# A nanobody against Panagrolaimidae ribonuclease P

How does a protein grip a surface where greasy helical side chains lie beside polar loops and exposed backbone? It must cover the nonpolar groups without stranding the polar ones. That is the problem on this ribonuclease P protein from Panagrolaimidae, and our binder is a nanobody. All structures and binding outcomes here come from computation, not measurement.

The target sequence: MSPKAKEHGLRELTVKLEFEKEPKDRVNMETFKSIISAAYIYVFGQIVPSYKIGYFDEQSRKGTVITNAQHLNLLWAALSIYGNHFGQKIAFHYFSIKEE

The starting nanobody: QVQLVESGGGLVQAGGSLRLSCAASGSIPGFRALGWYRQAPGKQRELVAAILQKGIIVYADSVKGRFTLSRDNAKNTVYLQMNSLKPEDTAVYYCNVRLPNSYWGQGTQVTVSS

Predicted complex (target, then binder):
Amino acid sequence: MSPKAKEHGLRELTVKLEFEKEPKDRVNMETFKSIISAAYIYVFGQIVPSYKIGYFDEQSRKGTVITNAQHLNLLWAALSIYGNHFGQKIAFHYFSIKEE
Amino acid sequence: QVQLVESGGGLVQAGGSLRLSCAASGSIPGFRALGWYRQAPGKQRELVAAILQKGIIVYADSVKGRFTLSRDNAKNTVYLQMNSLKPEDTAVYYCNVRLPNSYWGQGTQVTVSS
Repeated sequence: MSPKAKEHGLRELTVKLEFEKEPKDRVNMETFKSIISAAYIYVFGQIVPSYKIGYFDEQSRKGTVITNAQHLNLLWAALSIYGNHFGQKIAFHYFSIKEE
Repeated sequence: QVQLVESGGGLVQAGGSLRLSCAASGSIPGFRALGWYRQAPGKQRELVAAILQKGIIVYADSVKGRFTLSRDNAKNTVYLQMNSLKPEDTAVYYCNVRLPNSYWGQGTQVTVSS
């Protein structure tokens, strides 16, 4: 059981990033964050709410995105809708949400 | 392979209501997102409301409390009830479904006069 960290308003969304075609460039944490930011802009057309990356594992392409509870559904919408990153077809598959 | 047909747009006075419908011609089980976008001339298209997996519904802040998204699974139809309409809501409204691919409707015009 994780400690009850005073983060009542925070949520951590666990996702896997998939590409239809294997990308030529390395897919690292900076890539993961860049794609998430692009998803927000694509869906909402404006500067997105604050979020943080919890981790990103380059081998599995699984990682987490942390945002406050008010913005969780915006994050989920962005990741669910965004499917074409500069010509590359992508998808986020979500696994879990940690909340208090 | 999925066709989306919007209906229910029109001209309405500020403060009025409209109900948009979007009917899918084929099965859309397991969609990642299903909902409505809008685009005013010369502006970026923006999300209005969407149903995500597990039935989570998301609204743009500008419409929250005024618009309600609902779905009739038996008829593969999603509805957008738009209440307390404002001139700023004037736009072409597009239905969209995200499966692996995205499919868009033709759009329906909503015009809100002051």

Numbering runs sequentially along each chain, not by an antibody scheme. Each trial is compared with the parent sequence, the best design so far.

## The loops facing the helices

Binder V58, in CDR2, rests against target N73 and A77. Is binding preserved, improved or reduced by V58Q? It is predicted to be greatly reduced. No reliable complex emerges; a long polar side chain probably fits poorly where compact valine sat.

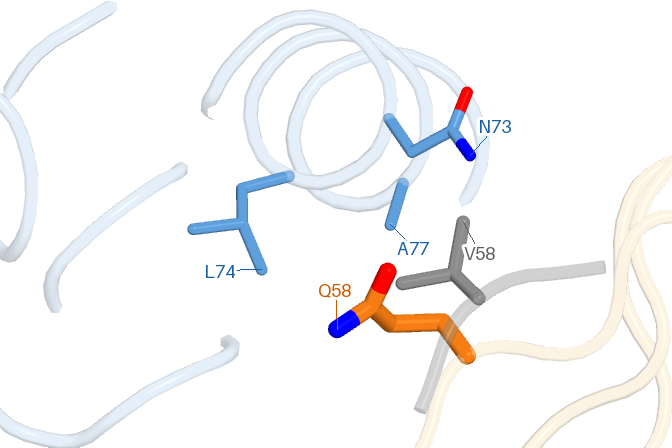
V58Q beside target N73, L74 and A77, with the old side chain gray, the new one orange and target residues blue. These views use one predicted model apiece and draw its polar contacts as dashes; the text counts only contacts that most of the models share.

Binder A33, in CDR1, lies against target I81. Is A33Y deleterious? Yes, severely, by prediction. The binder finds no convincing placement, perhaps because a ring needs far more room than a methyl group.

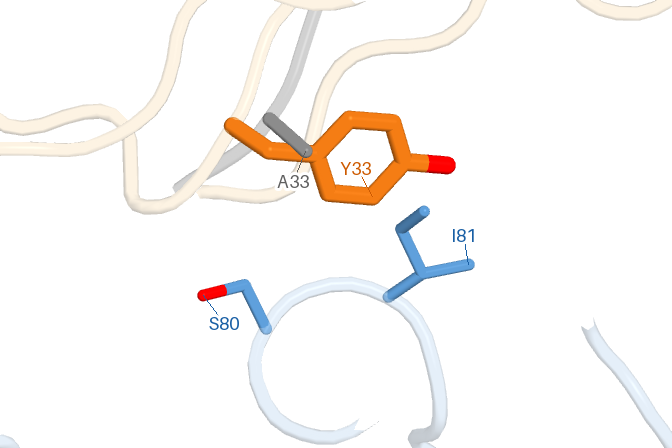
A33Y beside target S80 and I81.

Binder Q53, in CDR2, grazes target W76 and Y94, while R98, in CDR3, hydrogen-bonds to the backbone of target I90. Would Q53W with R98M bind any differently? Yes, much more weakly, the prediction says. The docking becomes uncertain, and either replacement could be responsible.

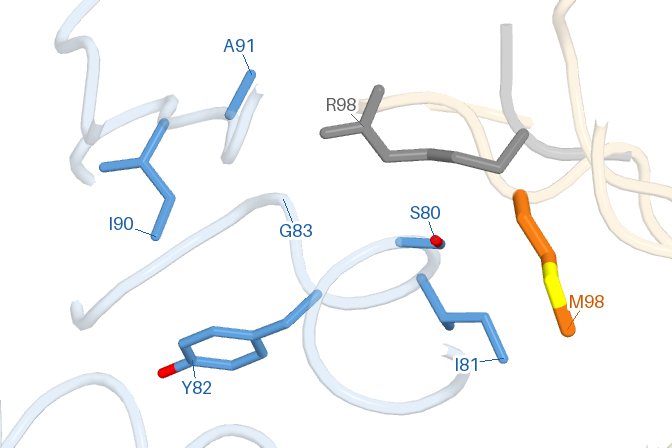
R98M laid onto the parent's pose, near target I81 and I90.

Binder G30, in CDR1, has no lasting contact with the target. Would G30N help or hurt? Neither, really, as modelled. Asparagine also stays clear, which likely explains the tolerance. Binder R98 now leans on target I81, but the parent sequence stays.

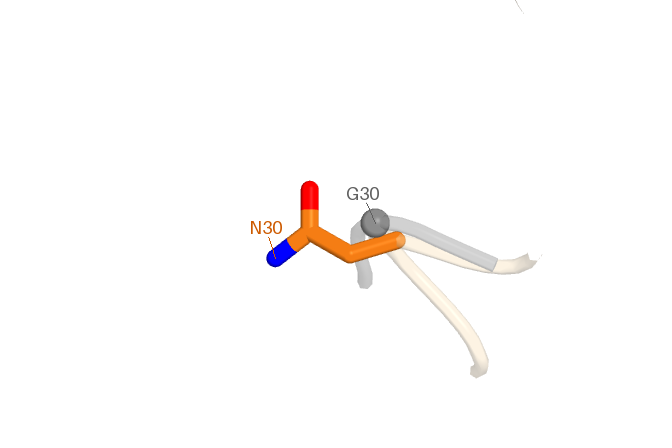
G30N, with no target residue close enough to draw.

Binder R32, in CDR1, hydrogen-bonds to the backbone of target S80 and F92. How does R32D affect the bound state? It is predicted to be strongly destabilised, with no dependable pose. Arginine can donate hydrogen bonds to backbone carbonyls; short, negative aspartate presumably cannot take over.

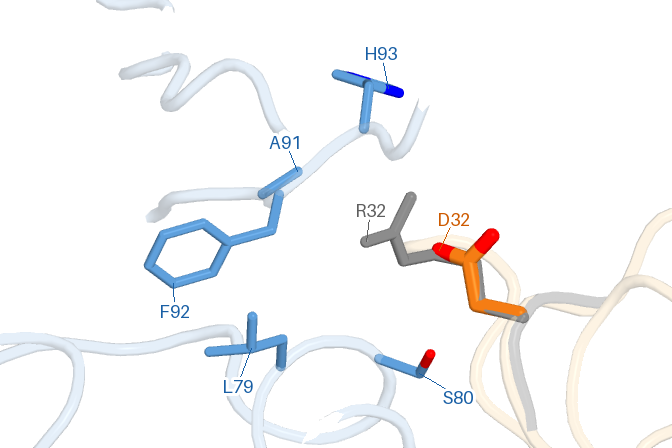
R32D laid onto the parent's pose, near target S80 and F92.

## Backbone contacts and the CDR2 patch

Return to binder R98 and its bond to the backbone of target I90. Would R98W alone improve our hit? No, it is a large predicted setback. No clear binding mode remains, and the rigid indole may be too bulky here.

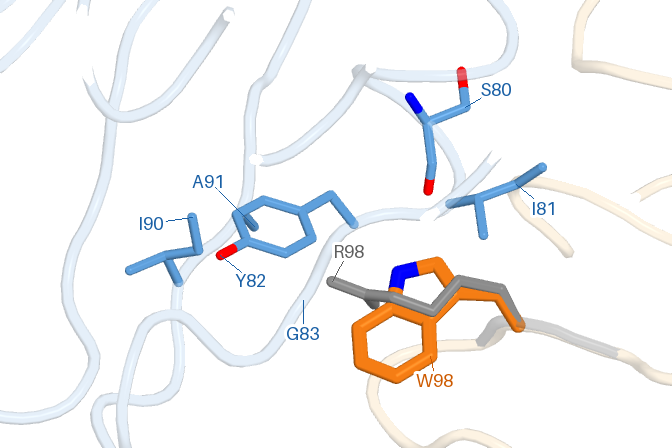
R98W laid onto the parent's pose, near target I81 and I90.

Binder Y59, in CDR2, only brushes target L74. What becomes of binding when Y59W accompanies R98I, at that same backbone contact? Predicted binding is reduced, and the placement is unreliable. Isoleucine has no side-chain donor, but we cannot separate its effect from the tryptophan's.

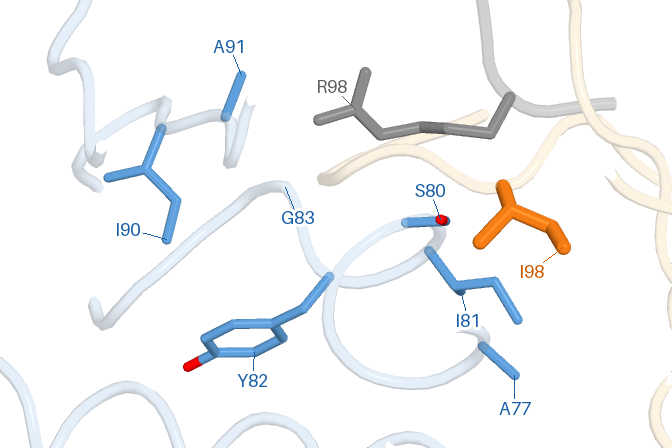
R98I laid onto the parent's pose, near target I81 and I90.

Binder L52, in CDR2, sits against target W76 and A77, and binder R32 reaches the target backbone. Is R32K with L52R deleterious? Yes, markedly, in the calculation. The complex is left undefined. Lysine offers fewer donors than arginine, and a charge at position 52 meets a nonpolar patch; either might matter.

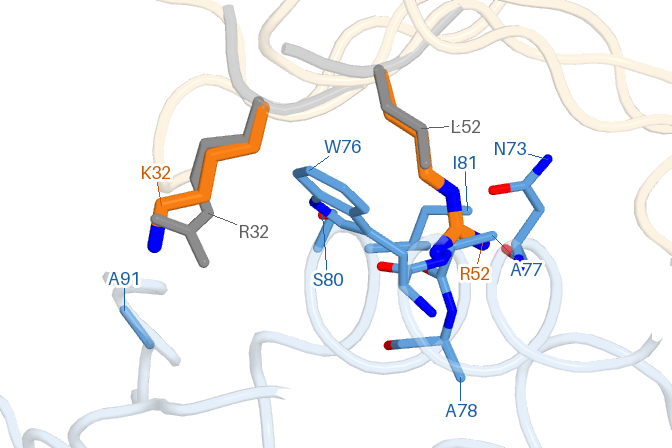
R32K and L52R laid onto the parent's pose, near target W76, A77 and S80.

Take again binder Y59, beside target L74, and binder R98, bonded to target I90. Would Y59A with R98K change binding? Yes, it is expected to weaken. Alanine still skims L74, lysine only grazes target I81 and G83, and binder L47 loses its packing against I81. Keeping the positive charge does not keep the backbone bond, though Y59A may share the blame.

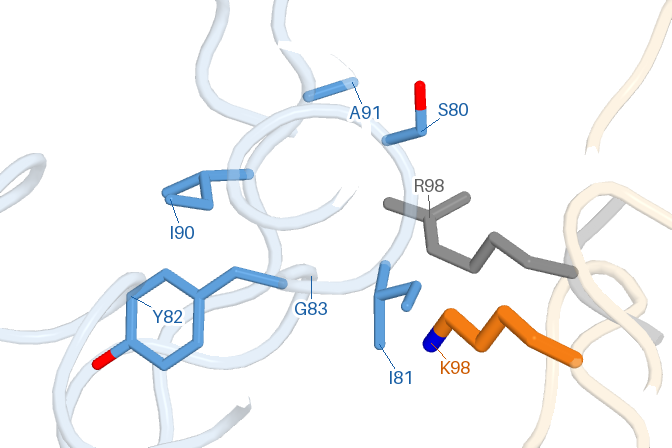
R98K near target I81, G83 and I90.

Would L52Q alone, at the contact with target W76 and A77, help or hurt? It is predicted to hurt badly. No trustworthy pose is found, suggesting that this patch prefers leucine's hydrocarbon to an amide of similar size.

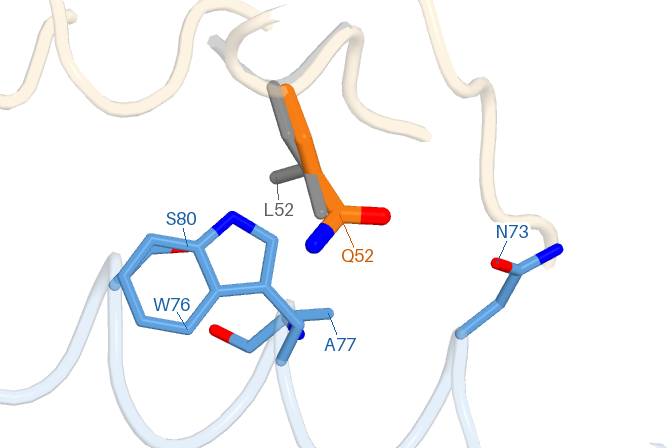
L52Q beside target W76 and A77.

Binder R32 holds the backbone of target S80 and F92, and its neighbour A33 touches target I81. What do R32Q and A33M together do to the bound state? They greatly destabilise it in the model, leaving the arrangement unresolved. Shorter reach at 32 or crowding at 33 could each explain this.

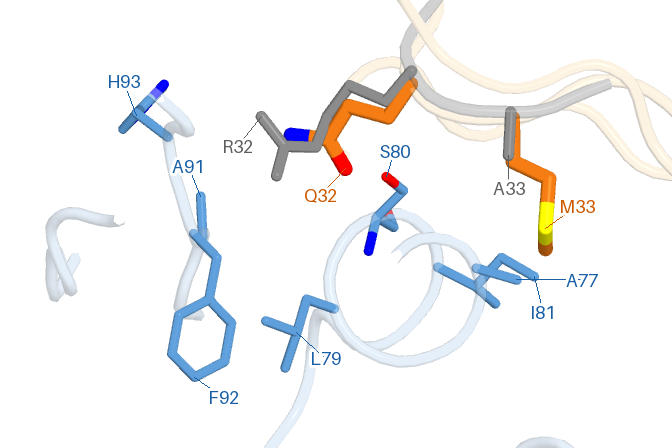
R32Q and A33M laid onto the parent's pose, near target S80, I81 and F92.

## CDR3 and the edge of CDR2

Binder N96 and P100, both in CDR3, make no consistent target contact. Would N96A with P100Y improve our hit? Yes, a predicted improvement. A96 stays away from the target, while Y100 lies against target E20 and K89 and hydrogen-bonds to E20. That added contact is the likely reason, although neither replacement is tested alone. Both enter the parent sequence.

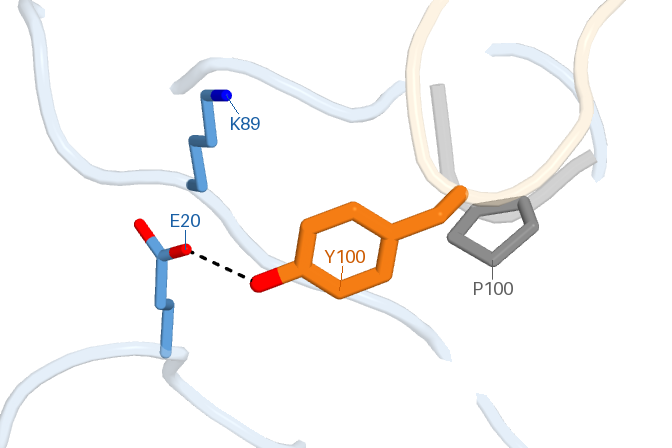
P100Y beside target E20 and K89.

Binder I56, in CDR2, contacts target N73 and W76. Does I56P preserve, improve or reduce binding? Computed binding is preserved. Proline keeps N73 but lets go of W76, and binder R32 stops packing against target S80, apparently at little cost. The parent sequence is unchanged.

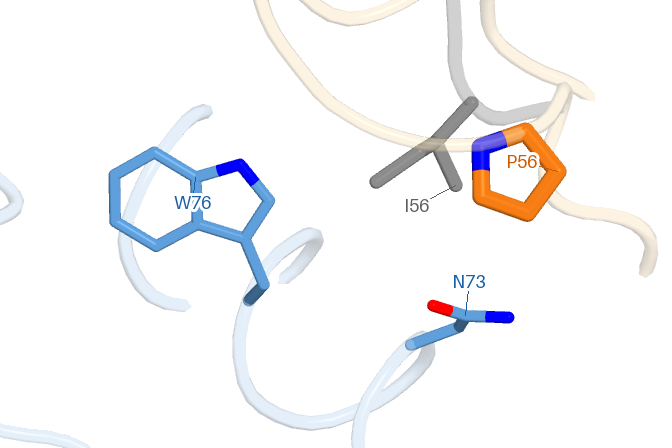
I56P beside target N73 and W76.

In this parent, binder R98 touches target I81 and hydrogen-bonds to the backbone of target S80, I81, Y82 and I90. Is R98Q deleterious when combined with I56P, at the N73 and W76 contact? No, the pair is predicted to be advantageous, and both are carried forward.

The pose shifts. Q98 keeps only the packing against I81, and P56 scarcely reaches N73. Binder R32 trades the backbone of target F92 for that of Y82, while binder L52 leaves target W76 for S80 and I81. Since I56P alone is neutral, glutamine probably contributes, perhaps by letting the binder settle differently. The lost hydrogen bonds certainly do not explain the gain.

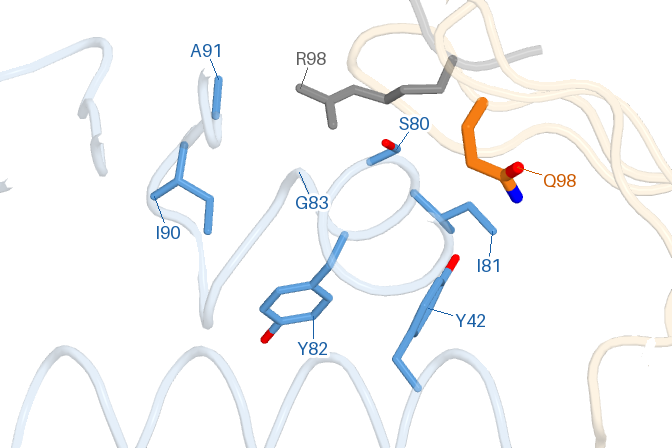
R98Q near target S80, I81, Y82 and I90.

## Across the three loops

Binder A33 still meets target I81, and binder Y59 brushes target L74. Would A33S with Y59N bind any differently? Yes, far more weakly, by prediction. Serine makes only glancing contact with target S80 and I81, asparagine has no stable partner, and framework L47 loses target F44. Added polarity may loosen the nonpolar fit, but we cannot say which replacement matters more.

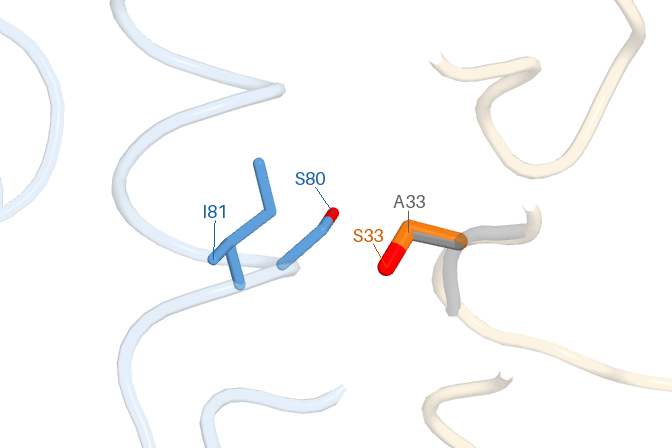
A33S near target S80 and I81, with the parent laid onto the new pose.

Binder S102, in CDR3, hydrogen-bonds to target Y42. Would S102D help or hurt? It is predicted to help, and it joins the parent sequence. Aspartate keeps the bond, and a carboxylate is plausibly a stronger acceptor for the tyrosine hydroxyl. Binder Y100 also regains its packing and hydrogen bond with target E20. Meanwhile binder R32 moves from the backbone of target Y82 to I81, and binder L52 withdraws from target S80 and I81.

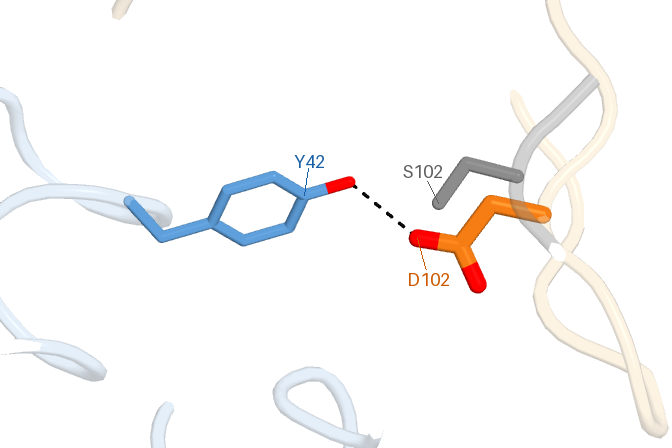
S102D beside target Y42.

Binder P56 grazes target N73. Binder Y100 lies against target E20 and K89, bonding to E20 and, through its backbone, to K89. How do P56S and Y100F affect the bound state? It is sharply destabilised in the prediction. Phenylalanine keeps the packing but neither hydrogen bond, and serine just brushes target W76. Binder L47 loses its backbone bond to target V43, and other contacts rearrange. The missing hydroxyl is a reasonable suspect, though P56S may contribute.

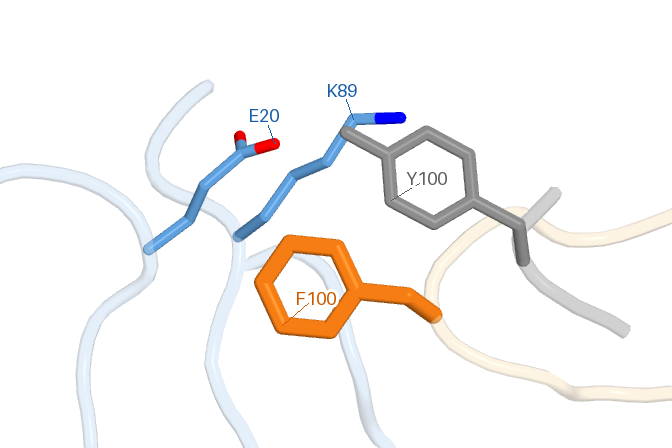
Y100F beside target E20 and K89.

Binder R32 now bonds to the backbone of target S80 and I81, and binder L52 covers target W76 and A77. Would R32P with L52Y improve our hit? No, it is a major computed setback, without a credible pose. Proline cannot donate hydrogen bonds, and tyrosine may overfill leucine's place.

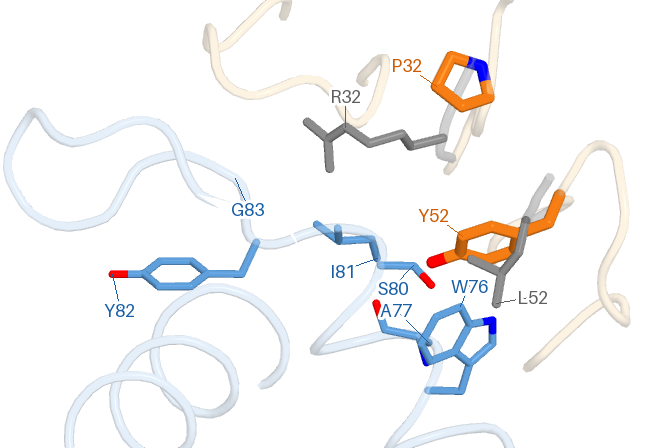
R32P and L52Y laid onto the parent's pose, near target W76, A77, S80 and I81.

## What this target wants

The best design carries I56P, N96A, R98Q, P100Y and S102D. It is predicted to bind far better than the start, with a confidently modelled interface.

Its sequence: QVQLVESGGGLVQAGGSLRLSCAASGSIPGFRALGWYRQAPGKQRELVAAILQKGPIVYADSVKGRFTLSRDNAKNTVYLQMNSLKPEDTAVYYCAVQLYNDYWGQGTQVTVSS

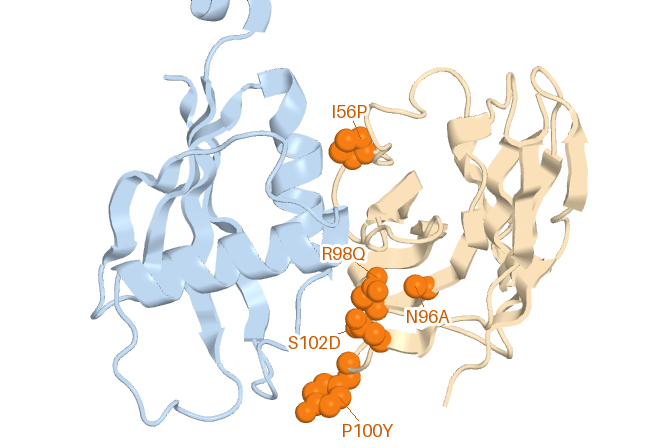
The final complex, with the target pale blue, the binder pale orange and side chains that differ from the start as orange spheres.

The predictions favor modest nonpolar side chains against the helices: binder A33 on target I81, L52 on W76 and A77, and V58 on N73, L74 and A77. Framework L47, never varied, adds packing against target V43 and F44 and a backbone bond to V43.

Around that core they favor well-placed polar groups: binder R32 reaching the backbone of target S80 and I81, Y100 against E20 and K89, N101 bonded to K89, and D102 accepting a bond from Y42. At binder position 98, glutamine against target I81 is favored, though it is tried only alongside P56 in the remodelled CDR3.

They disfavor bulk at binder positions 33 and 98 and polar side chains at 52 and 58. Every variant that gives up binder R32 also fares much worse, so the predictions favor keeping that arginine.